# Side-chain chemistry at a minibinder interface with NusG

A binder at this site on NusG, the transcription termination/antitermination protein of *Streptococcus pyogenes* serotype M1, faced a mixed chemical problem. Nonpolar and aromatic side chains lay beside an acidic helix and polar loops, so covering the oily surface risked stripping water from groups that still needed partners. All structures and binding verdicts here came from computation, not from experiment.

Target sequence: MLDSFDKGWFVLQTYSGYENKVKENLLQRAQTYNMLDNILRVEIPTQTVNVEKNGQTKEIEENRFPGYVLVEMVMTDEAWFVVRNTPNVTGFVGSHGNRSKPTPLLEEEIRAILLSMGQTIDVFDTNIKEGDVVQIIDGAFMGQEGRVVEIENNKVKLMLNMFGSETVAEVELYQIAEL

Starting binder, an 83-residue helical miniprotein: GEEELERAFEREALFALVVFEGSSPELRAALREELRVIFIKFMKLIGAARKAGDDAAVERFQEEHRDELRTAYRKYERLARQE

Structure prediction before any mutation:
Amino acid sequence: MLDSFDKGWFVLQTYSGYENKVKENLLQRAQTYNMLDNILRVEIPTQTVNVEKNGQTKEIEENRFPGYVLVEMVMTDEAWFVVRNTPNVTGFVGSHGNRSKPTPLLEEEIRAILLSMGQTIDVFDTNIKEGDVVQIIDGAFMGQEGRVVEIENNKVKLMLNMFGSETVAEVELYQIAEL
Amino acid sequence: GEEELERAFEREALFALVVFEGSSPELRAALREELRVIFIKFMKLIGAARKAGDDAAVERFQEEHRDELRTAYRKYERLARQE
Repeated sequence: MLDSFDKGWFVLQTYSGYENKVKENLLQRAQTYNMLDNILRVEIPTQTVNVEKNGQTKEIEENRFPGYVLVEMVMTDEAWFVVRNTPNVTGFVGSHGNRSKPTPLLEEEIRAILLSMGQTIDVFDTNIKEGDVVQIIDGAFMGQEGRVVEIENNKVKLMLNMFGSETVAEVELYQIAEL
Repeated sequence: GEEELERAFEREALFALVVFEGSSPELRAALREELRVIFIKFMKLIGAARKAGDDAAVERFQEEHRDELRTAYRKYERLARQE
């Protein structure tokens, strides 16, 4: 029975949108390189989100950490090399140098992440942040685009700049959409 | 640079703060700042040890880093229960 000191959960960095490709490639490479005893699980954390848009509430499943993939593995030089060189993997999070092995997530961290994967949260779209350009889809400024300057709970302040005049408008999250 | 160090911290903090998503904004902000201080401290120590080729020191600082994170989590778990 393997010593559990070397086994842990590690975080891989990739390009947003490539998480499933990384998972597929990594599992294929684990089989090809006979590393199935070292590369045990690959997870892409998702969360069910109740999103209110256009006056409707919808349940959607969102990738909780875009650009990241979790891998449970027994860390060895060979396993590290196989994972590190998997297509679209840009590196491990927590590596303190390109050629150094990373440290795993703490048990507290991975437990919380895995527990949250089946949870539903009531959230107005949390992907919108300060600096984002969004479109107003309801209200007096419908159809205009603005840059988010402040988000407080479900209220968003936008800077609208059309035809040389800047105006701050305050809207609700359900009134805007990502471009 | 300092900007790269902050981005690296933001990536690591993303997973650490999941532990306390149900806590008050004030408690999460305090934890975040403590994690940032710990991260910067150990990035400097590990970076210097690597530049010196001192692999034993790198391993020691990595373990000390994890120990300080565990201590912070225990501290903030107690504080969260008081809320």

Each trial modified the parent, meaning the best design up to that point. Changed residues always belonged to the binder, and their contact partners to NusG.

## Trial 1

Arg66Tyr and Leu69Arg altered binder helix 3. Arg66 had lain against target Thr103, Pro104 and Leu106, hydrogen-bonding to the Pro104 backbone, while Leu69 touched Leu106. The variant ranked better and became the parent. Tyr66 kept the packing with Pro104 and Leu106, and Arg69 formed a salt bridge with Glu109. A ring over nonpolar loop residues and a cation beside the acidic helix were both plausible contributors.

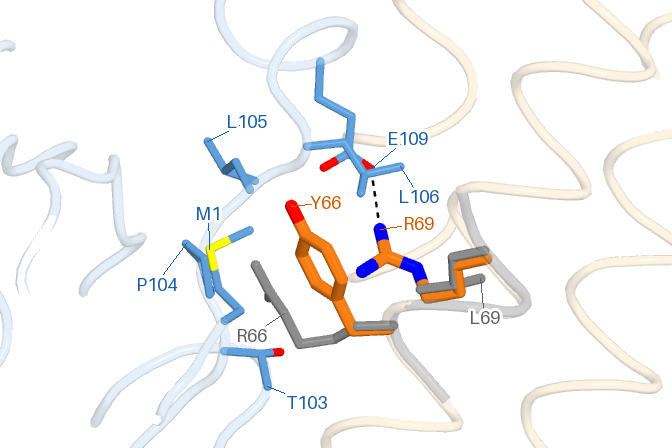
Arg66Tyr and Leu69Arg near target Pro104, Leu106 and Glu109, with old side chains gray, new ones orange and target residues blue. Throughout, dashed lines are the polar contacts of just the one model drawn; the text counts only contacts that most of the models share.

## Trial 2

Arg11Pro replaced a helix 1 residue resting on target Gln13 and Tyr68, and Arg50Glu a helix 2 residue hydrogen-bonded to Ser100 and the His96 backbone. This was a far poorer predicted binder, and it was discarded. No reliable bound arrangement emerged, leaving no contacts to explain the loss or apportion it.

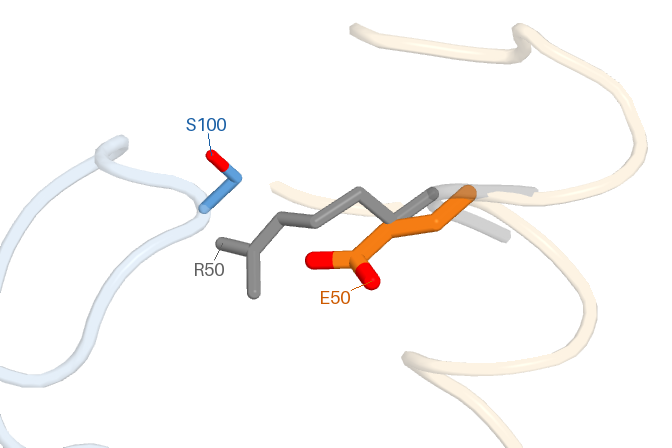
Arg50Glu beside target Ser100.

## Trial 3

Met43Asn and Arg50Asn both faced target His96, which Met43 had packed against; Arg50 had hydrogen-bonded to its backbone and to Ser100. The pair ranked far better and was carried forward. Asn43 only grazed His96, while Asn50 kept the backbone bond. Binder Glu63 and Tyr66 now reached target Phe5, and binder Arg69 bonded to the Pro104 backbone. The smaller helix 2 residues may have let helix 3 settle more favorably.

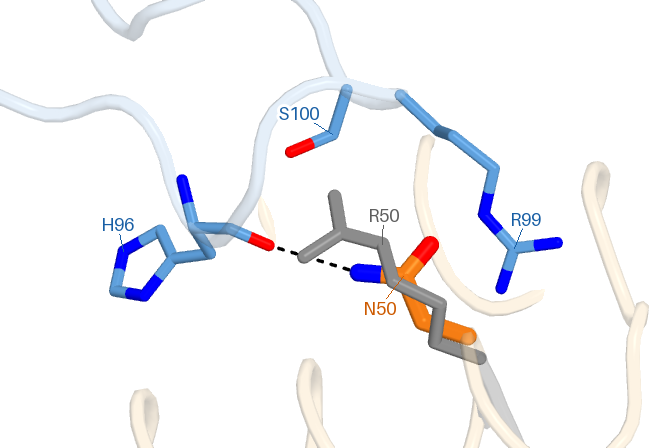
Arg50Asn with target His96, Arg99 and Ser100.

## Trial 4

Arg11Pro was paired with Arg70Gln. Arg11 had hydrogen-bonded to target Gln13 and leaned on Tyr68 and Val93, whereas Arg70 scarcely reached Leu106 and Glu108. The ranking was essentially unchanged, so the parent stayed. In a shifted pose, Pro11 still met Tyr68 and Val93, and Gln70 touched Leu106. The bond to Gln13 thus appeared dispensable.

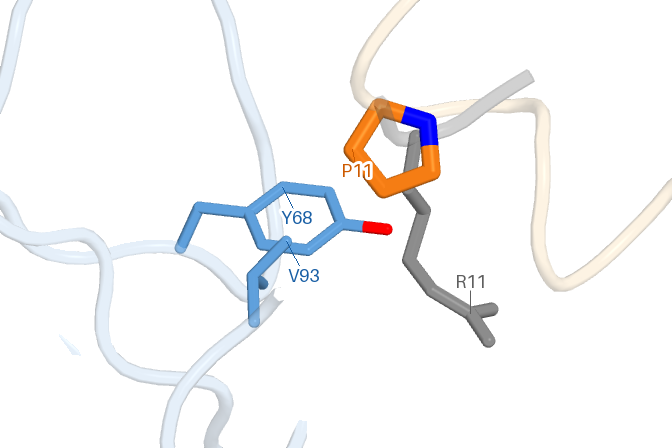
Arg11Pro beside target Tyr68 and Val93.

## Trial 5

Asn50Glu and Lys51Asp made helix 2 more acidic. Asn50 had bonded to the target His96 backbone, and Lys51 had no lasting partner. The variant ranked about level with the parent and was not kept. Both acids formed salt bridges with Arg99, and Glu50 bonded to Ser100. Lost contacts between helix 3 and target Phe5 may have offset these gains.

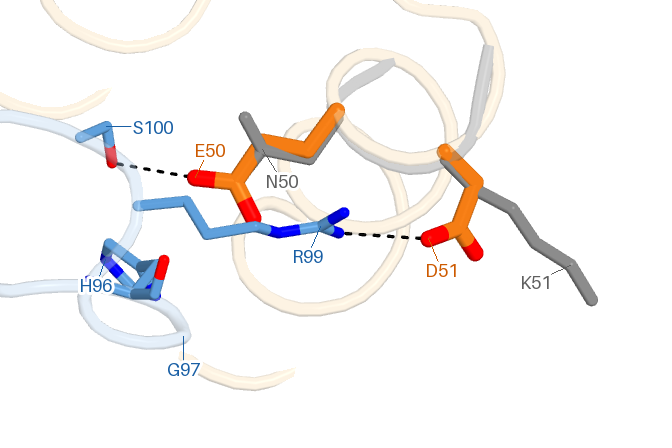
Asn50Glu and Lys51Asp near target His96, Arg99 and Ser100.

## Trial 6

Leu14Met, Phe15Trp and Glu63Phe came together. Leu14 had touched target Phe65 and Tyr68; Phe15 sat among those rings, Val11, Leu70, Leu105 and Ile113; and Glu63 met Phe5. Predicted binding hardly moved, and the parent remained. Met14 kept its partners, Trp15 traded Tyr68 and Leu70 for Glu109, and Phe63 added Met1. The pose shifted, apparently accommodating the extra bulk without profiting from it.

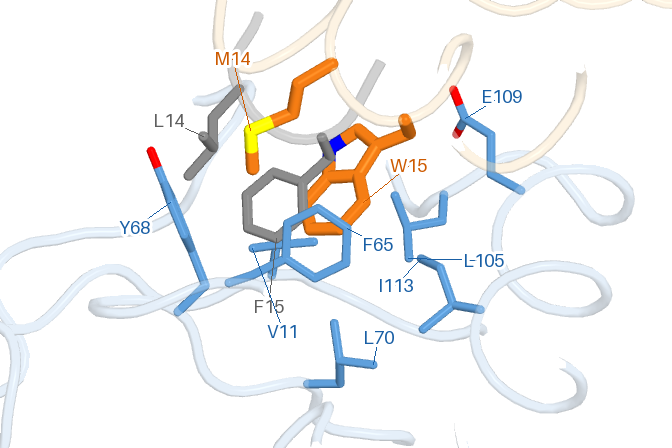
Phe15Trp and Leu14Met among target Val11, Phe65, Tyr68 and Ile113.

## Trial 7

Ile46Leu reshaped a contact with target His96. Tyr66Arg removed a ring that covered Phe5, Thr103, Pro104 and Leu106 and hydrogen-bonded to the Glu107 backbone. The design ranked worse and was dropped. Leu46 still touched His96, but Arg66 lost Phe5 and bonded to the Pro104 backbone instead, in an altered pose. Loss of aromatic packing seemed the likelier cause, in keeping with trial 1.

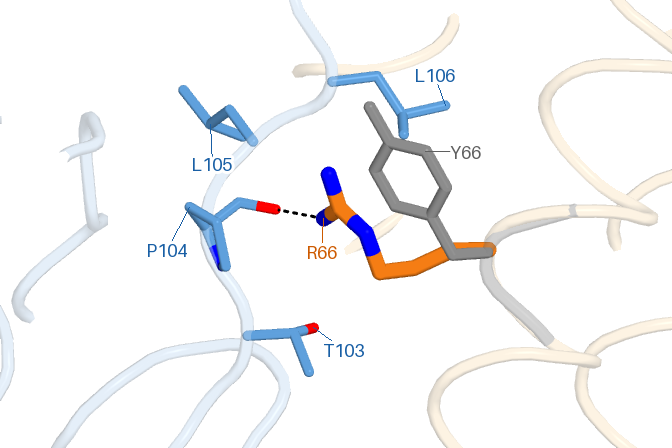
Tyr66Arg against target Thr103, Pro104 and Leu106.

## Trial 8

The changes were Arg11Gln, Glu21Gln and Tyr73Met. Arg11 had contacted target Gln13, Tyr68 and Val93, the loop residue Glu21 had paired with Arg64, and Tyr73 had spanned Leu106, Glu108 and Glu109. Ranking about the same, the variant did not replace the parent. Gln11 hydrogen-bonded to Gln13 and Tyr68, and Gln21 to Arg64, Asp138 and the Ile137 backbone, while Met73 kept only Leu106. New hydrogen bonds perhaps balanced the lost salt bridge and packing.

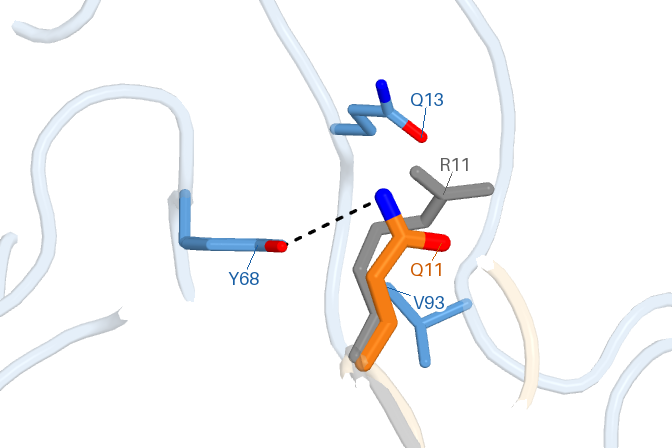
Arg11Gln with target Gln13, Tyr68 and Val93.

## Trial 9

Arg11Ile removed the arginine bonded to target Gln13, and Tyr66Met the ring lying across Phe5, Pro104 and Leu106. The result was probably a poorer predicted binder and was set aside. The binder shifted, placing Ile11 on Phe65 and Tyr68. Met66 kept the nonpolar partners but lost Thr103 and the Glu107 backbone bond, so a flexible chain may have been an incomplete substitute for tyrosine.

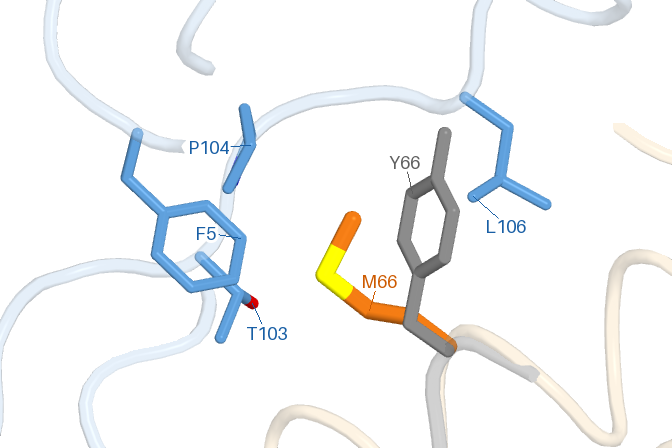
Tyr66Met near target Phe5, Pro104 and Leu106.

## Trial 10

Arg11Tyr acted where arginine had met target Gln13, Tyr68 and Val93, and Glu63Met where glutamate had touched Phe5. This combination ranked worse than the parent, which stood. Met63 retained Phe5, but Tyr11 engaged only Tyr68, and binder Leu14 lost target Phe65 and Tyr68. The new ring possibly disturbed the neighboring helix 1 packing.

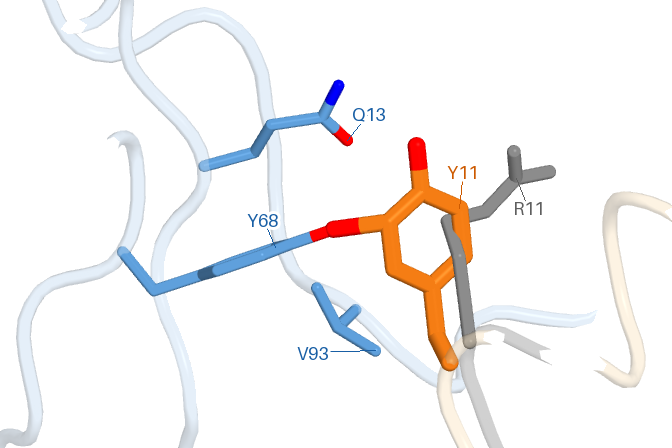
Arg11Tyr beside target Gln13, Tyr68 and Val93.

## Trial 11

Arg11Asn, Glu21Tyr and Ile46Phe altered, respectively, the contacts around target Gln13 and Tyr68, the salt bridge to Arg64 and the packing with His96. The variant ranked far worse and went no further. In the displaced pose, Asn11 bonded only to Tyr68, Tyr21 lay on Ile121, and Phe46 stayed on His96. Leaving Arg64 without a partner at position 21 may have mattered, though no change was isolated.

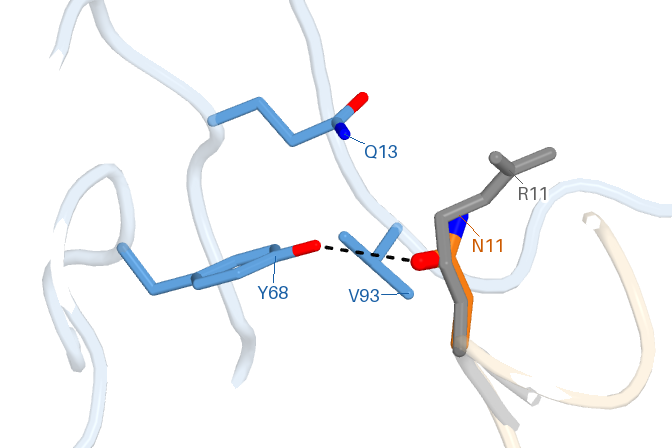
Arg11Asn near target Gln13, Tyr68 and Val93.

## Trial 12

Arg11Pro was combined with Leu31Tyr and Glu63Arg. Arg11 had contacted target Gln13, Tyr68 and Val93, Leu31 on helix 2 had no steady partner, and Glu63 rested on Phe5. A better predicted binder resulted, and it became the parent. Pro11 kept Tyr68 and Val93, Tyr31 just brushed Glu109, and Arg63 retained Phe5 while forming a salt bridge with Asp3. That charge pairing offered a plausible, if unproven, explanation.

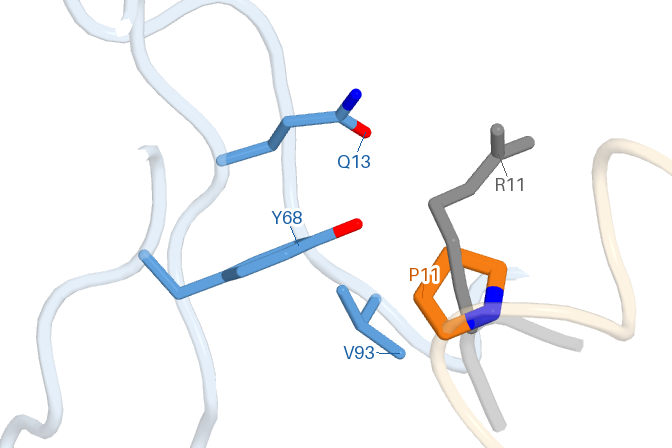
Arg11Pro with target Gln13, Tyr68 and Val93.

## Trial 13

Glu21Asp shortened the partner of target Arg64, and His65Asn replaced a residue hydrogen-bonded to His96. Arg69Phe removed a side chain that bonded to Thr103 and the Pro104 backbone, touched Leu106 and paired with Glu109. The design ranked slightly worse and was not retained. Asp21 and Asn65 preserved their interactions, but Phe69 merely skimmed Leu106. The ring's inability to replace arginine's polar bonds probably accounted for the small decline.

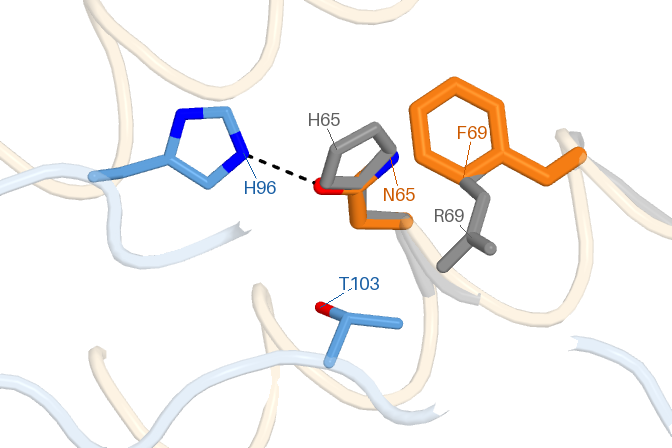
Arg69Phe and His65Asn near target His96 and Thr103.

## Trial 14

Val18Tyr enlarged a helix 1 residue nestled among target Phe65, Ala112 and Ile113. Alongside it, Gln62Asp replaced contacts with Phe5, Thr103 and the Lys101 backbone, and Arg63Ile those with Asp3 and Phe5. The variant was a poorer predicted binder, leaving the parent in place. Tyr18 added hydrogen bonds to Arg64 and Ser116, but Asp62 and Ile63 touched only Met1. The helix 3 losses may have outweighed anything tyrosine offered.

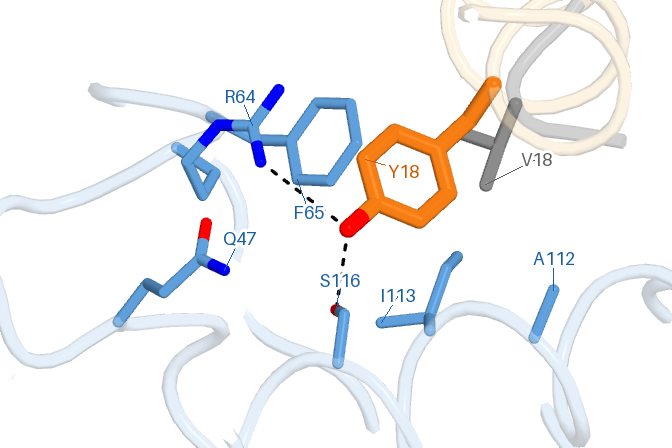
Val18Tyr among target Arg64, Phe65, Ala112, Ile113 and Ser116.

## Trial 15

Leu14Pro, Asn43Ala and Tyr66Arg were applied together. Leu14 had packed against target Phe65, Asn43 had grazed His96, and Tyr66 had covered Phe5, Pro104 and Leu106. This design ranked far worse and was rejected. Pro14 still met Phe65 and Ala43 touched His96, but Arg66 kept only Pro104. Proline, lacking a backbone amide hydrogen, may have distorted helix 1 and compounded the loss of the ring.

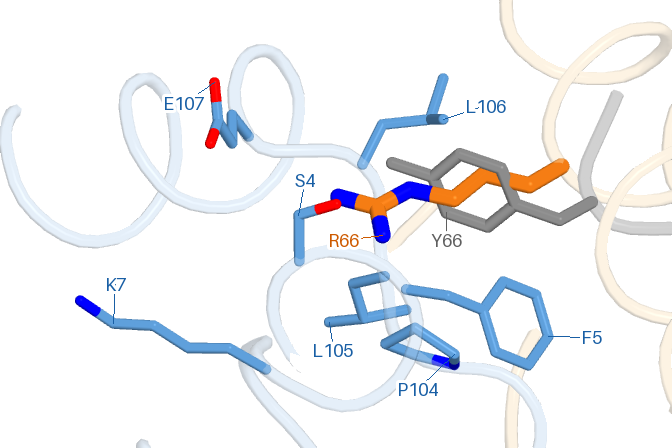
Tyr66Arg with target Phe5, Pro104 and Leu106.

## Trial 16

Glu12Val, Val19Gly and Asn50Glu came next. Glu12 had lain on target Val93 and Gly94, and Val19 on Glu108 and Glu109, while Asn50 hardly reached His96 and Ser100. The variant ranked slightly better and became the parent. Val12 and Gly19 made only marginal contact, and Glu50 hydrogen-bonded to Ser100, which perhaps helped. Pro11 and Glu50 now coexisted, suggesting that their poor showing in trial 2 had depended on the surrounding sequence.

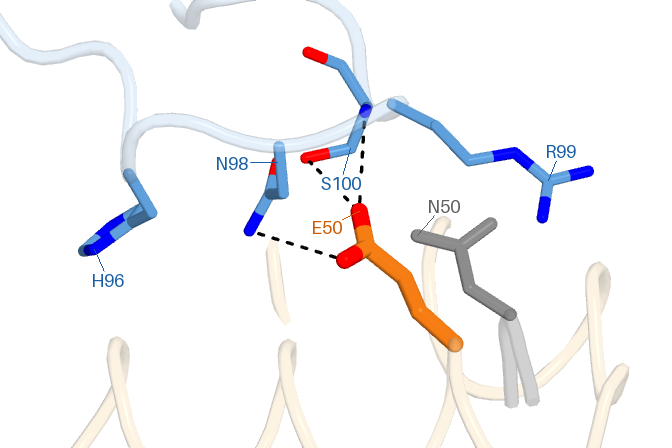
Asn50Glu beside target His96, Arg99 and Ser100.

## Trial 17

Phe15Ile removed the ring seated among target Val11, Phe65, Tyr68 and Ile113. Glu21Lys reversed the charge facing Arg64, and Ile46Leu varied the contact with His96. The parent was retained, as this design ranked worse. Ile15 touched Val11, Val93 and Leu105 but neither aromatic residue, Lys21 sat close to the like-charged Arg64, and Leu46 kept His96. Lost aromatic packing and charge repulsion were both credible causes.

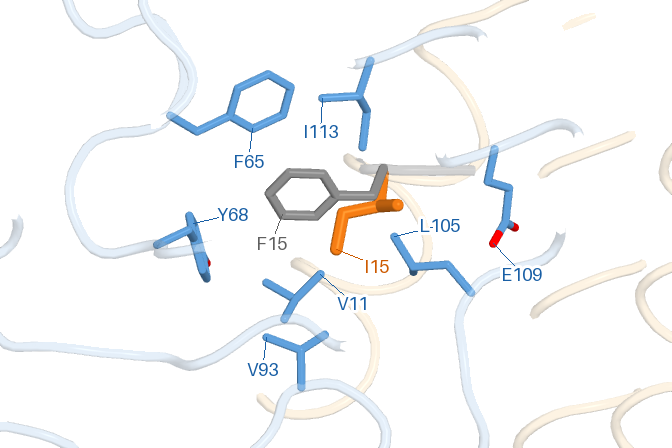
Phe15Ile among target Val11, Phe65, Tyr68 and Ile113.

## Trial 18

Val18Ile extended the residue lying against target Phe65, Ala112 and Ile113, and Asn43Ala removed an amide hydrogen-bonded to His96. There was no appreciable difference in rank, and the parent was kept. Ile18 had the same partners as valine, and Ala43 still touched His96. Evidently there was room for another carbon at position 18, and the hydrogen bond seemed expendable.

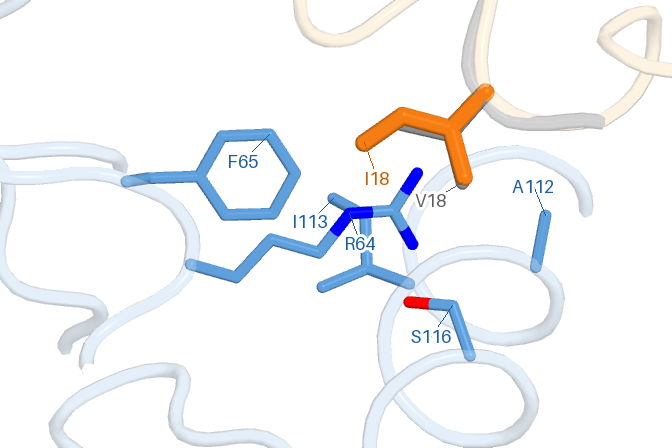
Val18Ile near target Phe65, Ala112 and Ile113.

## What the predictions favored

The best design overall came from trial 16. It ranked far better than the start and had a confidently predicted interface. It carried Arg11Pro, Glu12Val, Val19Gly, Leu31Tyr, Met43Asn, Arg50Glu, Glu63Arg, Arg66Tyr and Leu69Arg.

Final sequence: GEEELERAFEPVALFALVGFEGSSPELRAAYREELRVIFIKFNKLIGAAEKAGDDAAVERFQREHYDERRTAYRKYERLARQE

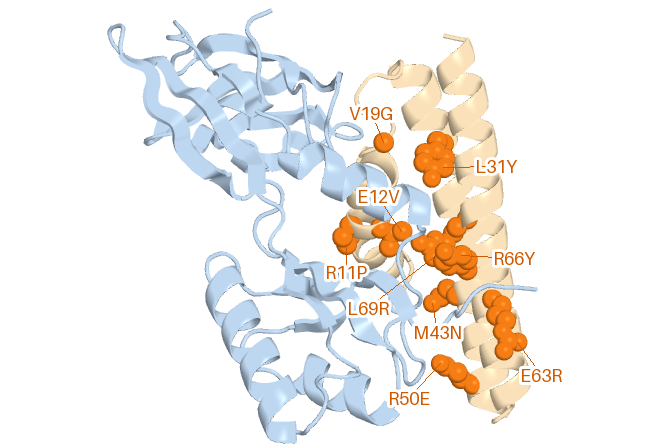
The final complex, with NusG pale blue, the binder pale orange and side chains differing from the start as orange spheres.

Because changes always came in groups, the preferences at individual positions remained inferences. On binder helix 1, the predictions favored a nonpolar face of Leu14, Phe15 and Val18 over target Phe65, Tyr68 and Ile113. Position 15 appeared to need an aromatic ring, whereas valine or isoleucine served at 18. In the following loop, position 21 suited an acid or a hydrogen-bonding amide facing target Arg64.

On helix 3, the favored residues were Tyr66, across target Phe5, Pro104 and Leu106, and Arg69, linking that loop's backbone to target Glu109. Binder Gln62 bonded to the target Lys101 backbone, while binder Tyr73 and Arg74 engaged the acidic helix. On helix 2, binder Phe39, Ile46 and a small residue at 43 surrounded target His96, with asparagine or glutamate at 50 reaching the same loop.

The predictions argued against arginine, and probably methionine, at binder position 66, against lysine or tyrosine at 21, and against losing the ring at 15. Proline was tolerated at 11 in later parents but accompanied a large decline at 14. Extra bulk or additional salt bridges brought no assured gain in predicted binding when established contacts were lost elsewhere.